# Amicyanin and an antibody Fv

The target is bacterial amicyanin: MVRYSIVLLAALAGAVATPVASRPVAAQAAAAAPMVHISNFTFGPQVLKVKVGQTVTWVNDDDIPHTVVSGTNLFKSKVLDTGDRFSFTFTRAGAYGYFCSLHPHMTGKVLVSA

The starting binder, with heavy (HC) and light (LC) chains each numbered sequentially: VH: EVQLQQSGPVLVKPGASVKISCKASGYTFTDHSIHWVRQSNGKSLEWIGRIITLLGKASYKHNFKDKASLTVDKSSSTAYMELHSLTSEDSAVYYCARLYDNYWGQGTTLTVSS VL: QAVVTQESALTTSPGETVTLTCRSSTGPVTTSNYANWVQEKPDHLFTGLIAGTSKRVPGVPARFSGSLIGDKAALTITGAQTEDEAIYFCALRYGKRYVFGGGTKLTVL

Computed backbone of the complex, before any changes:
Amino acid sequence: MVRYSIVLLAALAGAVATPVASRPVAAQAAAAAPMVHISNFTFGPQVLKVKVGQTVTWVNDDDIPHTVVSGTNLFKSKVLDTGDRFSFTFTRAGAYGYFCSLHPHMTGKVLVSA
Amino acid sequence: EVQLQQSGPVLVKPGASVKISCKASGYTFTDHSIHWVRQSNGKSLEWIGRIITLLGKASYKHNFKDKASLTVDKSSSTAYMELHSLTSEDSAVYYCARLYDNYWGQGTTLTVSS
Amino acid sequence: QAVVTQESALTTSPGETVTLTCRSSTGPVTTSNYANWVQEKPDHLFTGLIAGTSKRVPGVPARFSGSLIGDKAALTITGAQTEDEAIYFCALRYGKRYVFGGGTKLTVL
């Protein structure tokens, strides 16, 4: 989920005396947290692009349990019941394949760039 | 073609226990949870709990934790709800359902009468 | 605890479009609430119509559709028919649990 706010920057304080110098300050838009939704026996998005240092969160939306297991043993979730979450922080660039160990044909990938 | 066939109506005395069955057909039983819902006189619907058929693991609404016990028999594709220490307030129609996809059993009428 | 609220009753006529709504006490209804719509006819006959906000259950007539409108889930019957007179429940999912609304009695005159 992503929410946007626009920042308007105003006023050169101290540079020139002006009759009325005020500027609204709009909030910066917050970046969406990287999420993978597990539904209908599918990881969505199946391929997720993130940057080094980002934390990815998986949430199980299916009414059946799933797991998130890396092909390289870098991460392994416990069994995720409906609504359960699993998070992992990627600290190195690369391509990271993963799958559901309860349903091994369910696969996904995280692409991590610097 | 998805069908959830429930056991027939039950008349019991206060203090008894009863076990209601829900036989599933037309799909892979372990791919979907089974939820239980009751409709009391006065038409309200109340979620009781659900069972992860793959794992045999149940979760209950707080007020049903000591009233209901959910189980499955994977070999017969059948879910069960046992209701304990029955009182007249437990008289209702009880449904099994695949709520994620919104398929319902035909209901089982429970009458608890002295 | 979440409370799910529906209109208690609505009246429509054959051929008209009618929309039933479903509100959550916890905030706006989103796709994460997996709104379900269920039709109840006598005697206690439950037929699932809509699952997961907008997915029509196989075999349900095309005149039934589900959506989000504003902060609510909605069931729209486009071209209501006399056999659509029934009680309609919505259910919203919160984690593992579903919470049902009180039902809307739809009368088709």

All structures and binding effects here come from computation rather than measurement.

## The heavy-chain loops and their light-chain neighbors

Problem: Is HC S33G+R50Y with LC Y34F predicted to retain, exceed or fall short of the starting design's binding?

Solution: It is predicted to fall far short. Originally, HC S33 hydrogen-bonds to the backbone of target D63, while HC R50 forms salt bridges with target D63 and D81. The mutant has no reliable placement, plausibly because it gives up both a hydroxyl and a positive charge facing these acids.

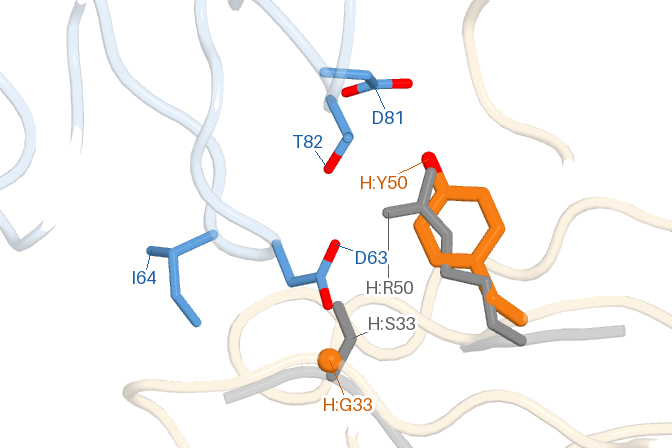
HC R50Y and S33G near target D63, D81 and T82, with old side chains gray, new ones orange and target residues blue. The close-ups each come from a single predicted structure, whose polar contacts are dashed; a bond that most other predictions lack is treated as absent in the text.

Problem: Does HC D31E+S33T with LC Y34E lose predicted affinity?

Solution: Yes, predicted affinity is lost. HC E31 moves from target F41 to H103, and HC T33 keeps the backbone bond. However, LC E34 sits near the like-charged target D62, and HC R50 loses its salt bridge to target D63. Repulsion may contribute.

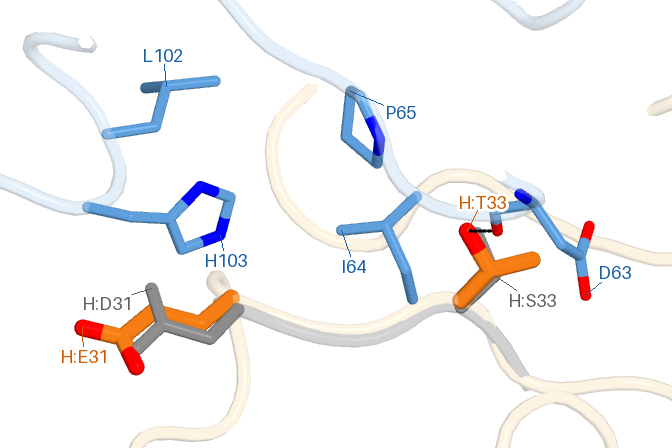
HC D31E and S33T near target D63 and H103, with the old binder laid onto the new pose.

Problem: Sort HC H32Y+I52Q+L55Q with LC V57A by predicted binding: stronger, weaker or unchanged.

Solution: A stronger binder, as modelled, and the new running best. HC H32 only grazed target I64, whereas the larger tyrosine ring rests against both F41 and I64. HC Q52 adds contact with target D81, and HC Q55 trades target P65 for V79. HC D31 now hydrogen-bonds to target H103, while LC position 57 stays clear. Broader packing may explain the gain, though no substitution is tested alone.

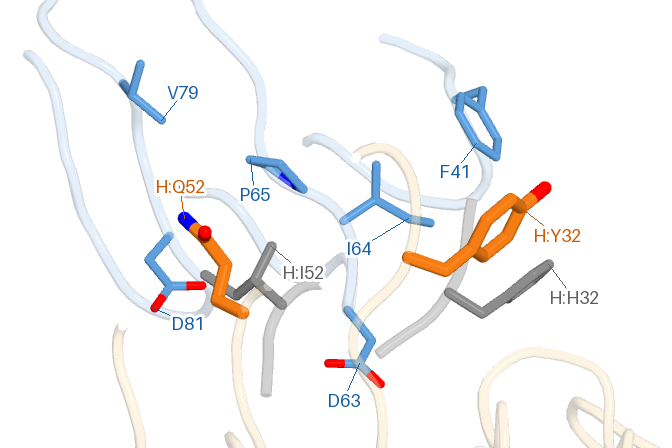
HC I52Q and H32Y near target F41, I64, P65 and D81.

Problem: Could you tell me whether HC Y32H+R50Q+Y100F with LC Y34F improves predicted affinity over the running best?

Solution: No, predicted affinity drops. The pose shifts, HC H32 gives up the tyrosine's packing, and neutral HC Q50 loses the salt bridges to target D63 and D81. HC F100 packs against target D62 and D63 but lacks the hydroxyl for hydrogen bonding, and the bond to target N40 disappears.

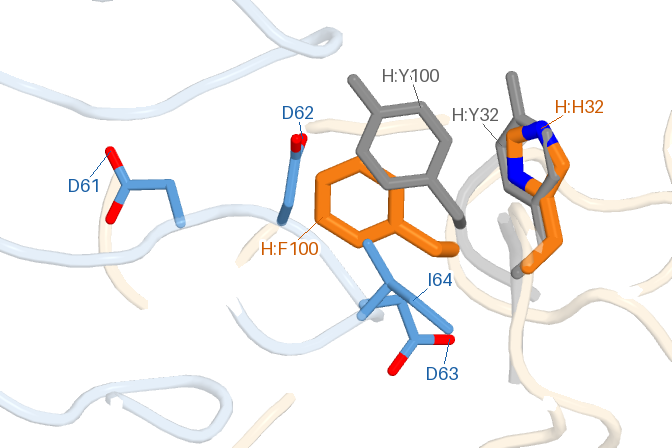
HC Y100F and Y32H near target D62, D63 and I64, with the old binder laid onto the new pose.

Problem: Determine whether HC S33D+L54F with LC Y34M retains, exceeds or falls short of the running best's predicted binding.

Solution: It falls far short in the prediction, with no dependable pose. HC S33 hydrogen-bonds to target D63, so aspartate here would likely set acid against acid. HC L54 nestles against target P65, V79 and L102, where a rigid ring may fit poorly.

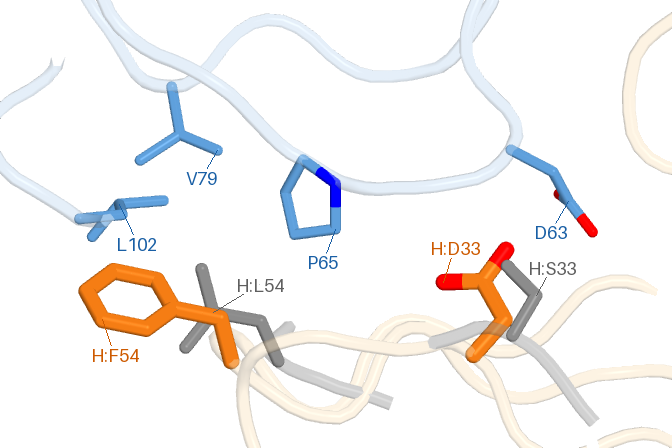
HC L54F and S33D near target D63, P65, V79 and L102.

Problem: Is HC T30F+R50K+Q55L with LC G95R expected to lose affinity?

Solution: Yes, a large loss is expected. Yet HC K50 keeps arginine's salt bridges and its hydrogen bond to target T82, and HC L55 still meets target V79. The other two positions remain marginal. HC Y100 exchanges target F41 for D62 and D63, but the contacts do not explain so large a decline.

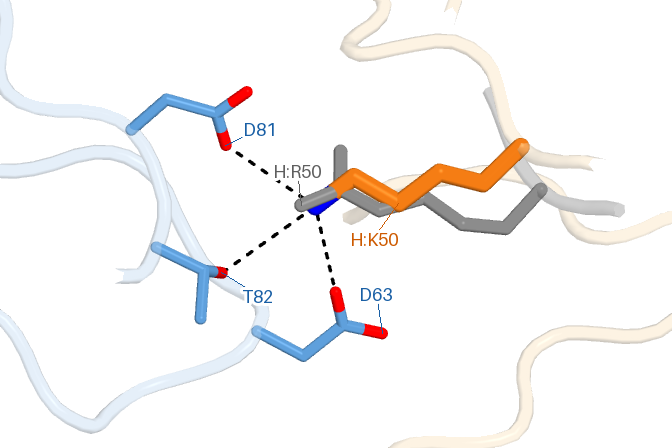
HC R50K near target D63, D81 and T82.

## The interface rim

Problem: Which predicted bin suits HC D101S with LC S32G+Y34D: stronger binder, weaker binder or no change?

Solution: Stronger binder, by prediction, so this becomes the running best. LC Y34 brushed target S39, N40 and D61, but none of the new residues holds a steady contact. Meanwhile, HC Y100 gains a hydrogen bond to target D62 and packing against D63. The benefit may be indirect, through how the loops settle.

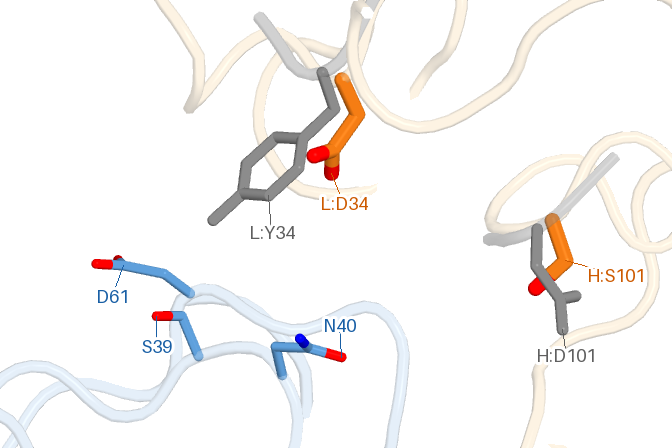
LC Y34D and HC D101S, shown with target S39, N40 and D61.

## Around target D63, D81 and H103

Problem: Would HC D31M+S33K+Q55Y with LC K55E improve the computed affinity?

Solution: No, computed affinity drops sharply, despite new contacts. HC K33 forms salt bridges with target D63 and D81, LC E55 reaches the target's N-terminus, and HC Y55 stays on target V79. However, HC M31 only packs against target H103, losing aspartate's hydrogen bond. HC R50 and Y100 also lose their bonds to target T82 and D62, so the additions may disrupt a better arrangement.

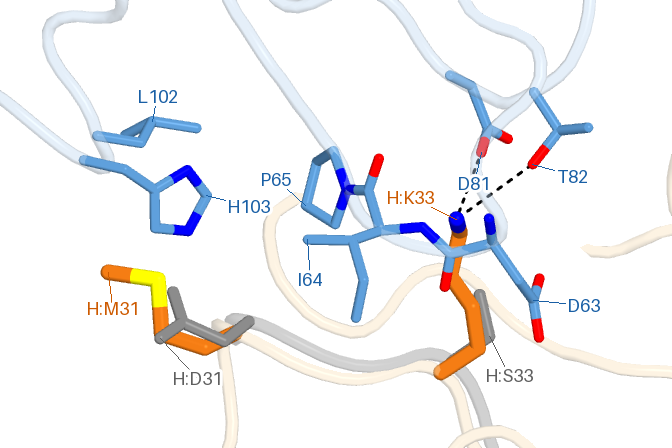
HC S33K and D31M near target D63, D81 and H103, with the old binder laid onto the new pose.

Problem: Does HC D31K+H35N+R50N retain, exceed or fall short of the running best's modelled binding?

Solution: Its modelled binding falls far short, and its placement is uncertain. The original residues bond to target H103, D63 and D81, respectively. Lysine reverses the charge at HC 31, and asparagine at HC 50 cannot form a salt bridge, so the polar network probably suffers.

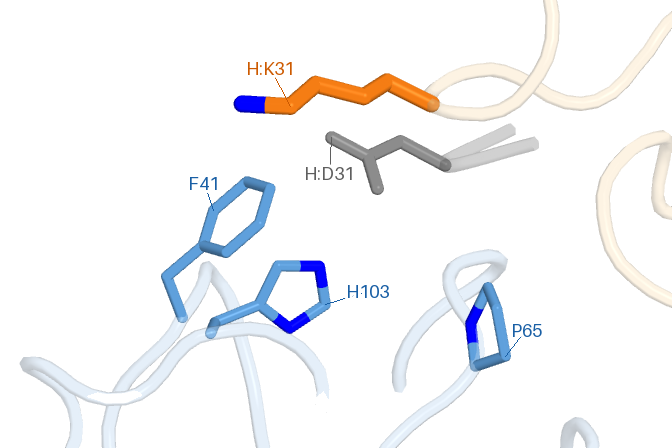
HC D31K near target F41 and H103, with the mutant laid onto the earlier pose.

Problem: Does HC T30Y+D31S+Y32W with LC R93H lose affinity in the prediction?

Solution: Yes, predicted affinity falls steeply, and no convincing pose emerges. The shorter HC S31 and LC H93 may fail to reach target H103 and the D61 backbone, their predecessors' respective partners. Tryptophan could also be too bulky beside target F41 and I64.

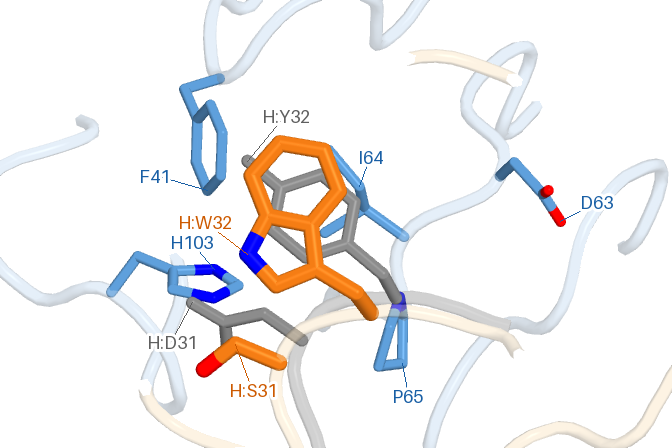
HC D31S and Y32W near target F41, I64 and H103, with the mutant laid onto the earlier pose.

Problem: Classify HC D31A+S33Y+R50L+K57D as predicted stronger, weaker or unchanged.

Solution: Much weaker, as predicted, with no trustworthy pose. Alanine and leucine side chains cannot reproduce the bonds to target H103, D81 and T82. Tyrosine may crowd target D63 where serine fitted, and HC D57 could put negative charge near target D81.

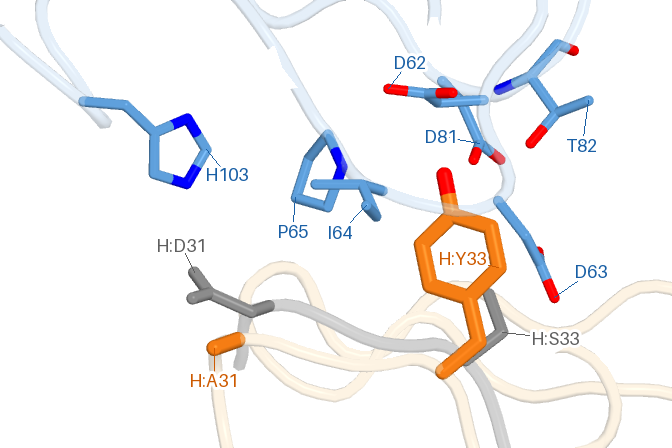
HC S33Y and D31A near target D63 and H103, with the mutant laid onto the earlier pose.

## Around target D62 and I64

Problem: Can you say whether HC Y32G+Q55F+Y100K with LC A35V improves predicted affinity?

Solution: No, predicted affinity drops greatly. HC G32 loses the packing against target F41 and I64. HC K100 bonds to the backbone of target D61 but gives up tyrosine's contacts with D62 and I64, while HC F55 moves from target V79 to P65 and L102. Removing both rings around target I64 is a likely cost.

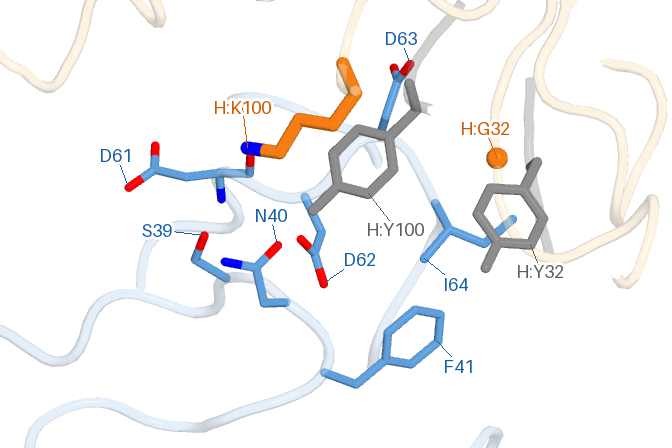
HC Y100K and Y32G near target F41, D61, D62 and I64.

Problem: Is HC S33N+Y100F with LC R93Y+K96R expected to retain, exceed or fall short of the running best's binding?

Solution: It is expected to fall far short, and its pose is unresolved. Phenylalanine lacks the hydroxyl for bonding to target D62. The other substitutions alter partners of target D63, D61 and D81, so several polar contacts may suffer together, even though LC R96 remains positive.

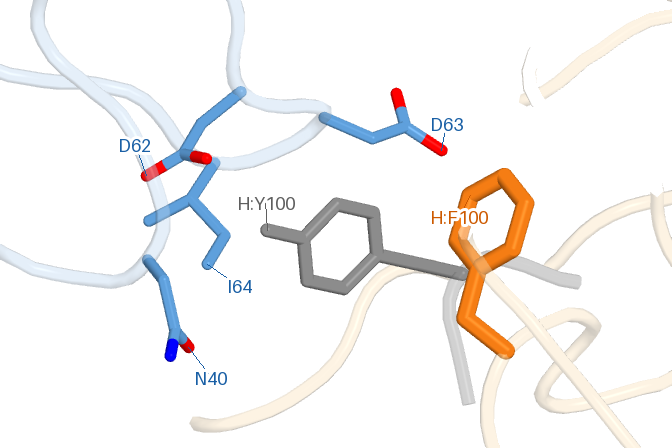
HC Y100F near target D62, D63 and I64, with the mutant laid onto the earlier pose.

## Around target P65, V79 and D81

Problem: Does HC R50H+Q52N+Q55Y lose modelled affinity?

Solution: Yes, the modelled loss is large, with no credible pose. Histidine is shorter than arginine and mostly neutral, making it a poor salt-bridge partner for target D81. HC N52 may also be too short to reach that residue as glutamine did.

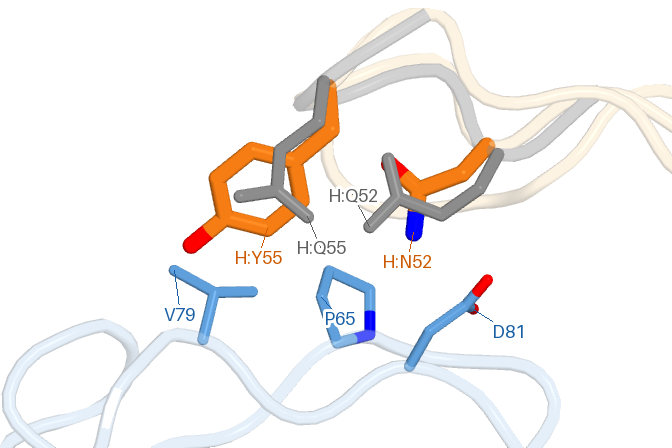
HC Q52N and Q55Y near target P65, V79 and D81, with the mutant laid onto the earlier pose.

Problem: Sort HC Q55F with LC P28A+N33H+D34F into a predicted bin: stronger, weaker or no change.

Solution: A weaker predicted binder. HC F55 again leaves target V79 for P65 and L102, while HC D31, Y32 and Q52 lose their contacts with target H103, I64 and D81, respectively. The ring may nudge the binder out of position, although the LC substitutions, which make no steady contact, could act indirectly.

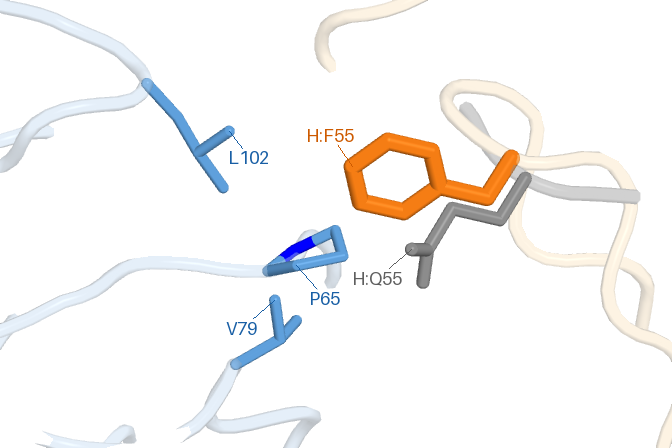
HC Q55F near target P65, V79 and L102, with the old binder laid onto the new pose.

## Both flanks of the site

Problem: Please tell me whether HC T30S+D31H with LC K96E+Y98F improves expected affinity.

Solution: No, expected affinity drops steeply, and the binder cannot be placed reliably. LC K96 forms a salt bridge with target D81, which glutamate would probably repel. HC D31H also replaces the partner of target H103, while the other two positions had only glancing contacts.

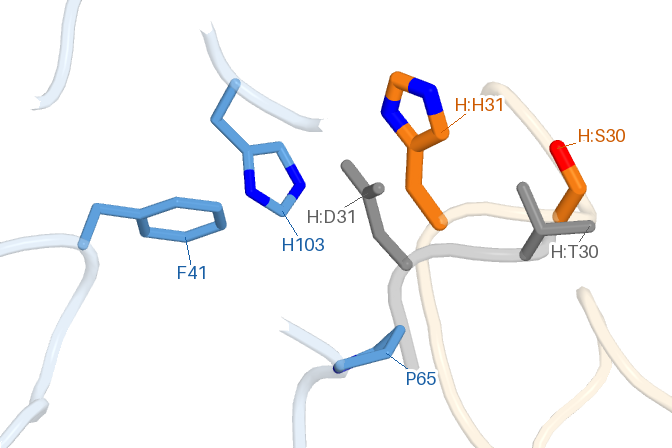
HC D31H and T30S near target P65 and H103, with the mutant laid onto the earlier pose.

Problem: Determine whether HC D31S+Q52Y+L54I+Y100H is predicted to retain, exceed or fall short of the running best's binding.

Solution: It is predicted to fall far short, without a settled pose. All four positions touch the target in the running best. The smaller HC H100 may not span target D62, D63 and I64, and the differently branched HC I54 may fit P65, V79 and L102 less well.

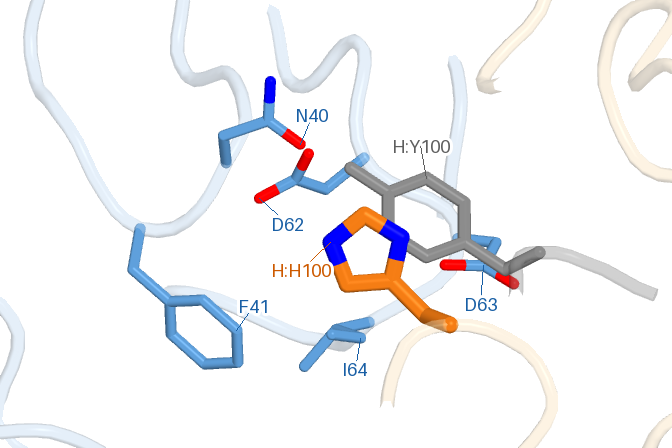
HC Y100H near target D62, D63 and I64.

## What amicyanin wants from a binder

The best design carries HC H32Y+I52Q+L55Q+D101S and LC S32G+Y34D+V57A. It has a confidently modelled interface and is predicted to bind far better than the start.

Its sequence: VH: EVQLQQSGPVLVKPGASVKISCKASGYTFTDYSIHWVRQSNGKSLEWIGRIQTLQGKASYKHNFKDKASLTVDKSSSTAYMELHSLTSEDSAVYYCARLYSNYWGQGTTLTVSS VL: QAVVTQESALTTSPGETVTLTCRSSTGPVTTGNDANWVQEKPDHLFTGLIAGTSKRAPGVPARFSGSLIGDKAALTITGAQTEDEAIYFCALRYGKRYVFGGGTKLTVL

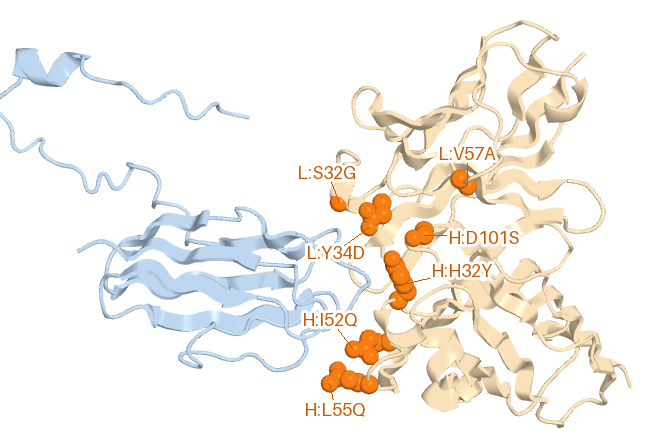
The final complex, with the target pale blue, the binder pale orange and side chains that differ from the start as orange spheres.

The predictions favor positive and hydrogen-bonding partners for the target's acidic loops. HC R50 and LC K96 pair with target D81, HC S33 and H35 bond to target D63, and LC R93 bonds to the target's D61 backbone. On one flank, HC D31 bonds to target H103.

They also favor tyrosines at HC 32, against target F41 and I64, and at HC 100, where the ring packs and the hydroxyl can bond to target D62. HC L54 covers the target's nonpolar P65, V79 and L102, with glutamines at HC 52 and 55 alongside.

The predictions disfavor mutants that replace HC D31, S33, R50 or Y100, put rings at HC 55, or point acids directly at the target's acids. Extra salt bridges do not guarantee a gain. Because every mutant combines substitutions, these single-position preferences remain inferences.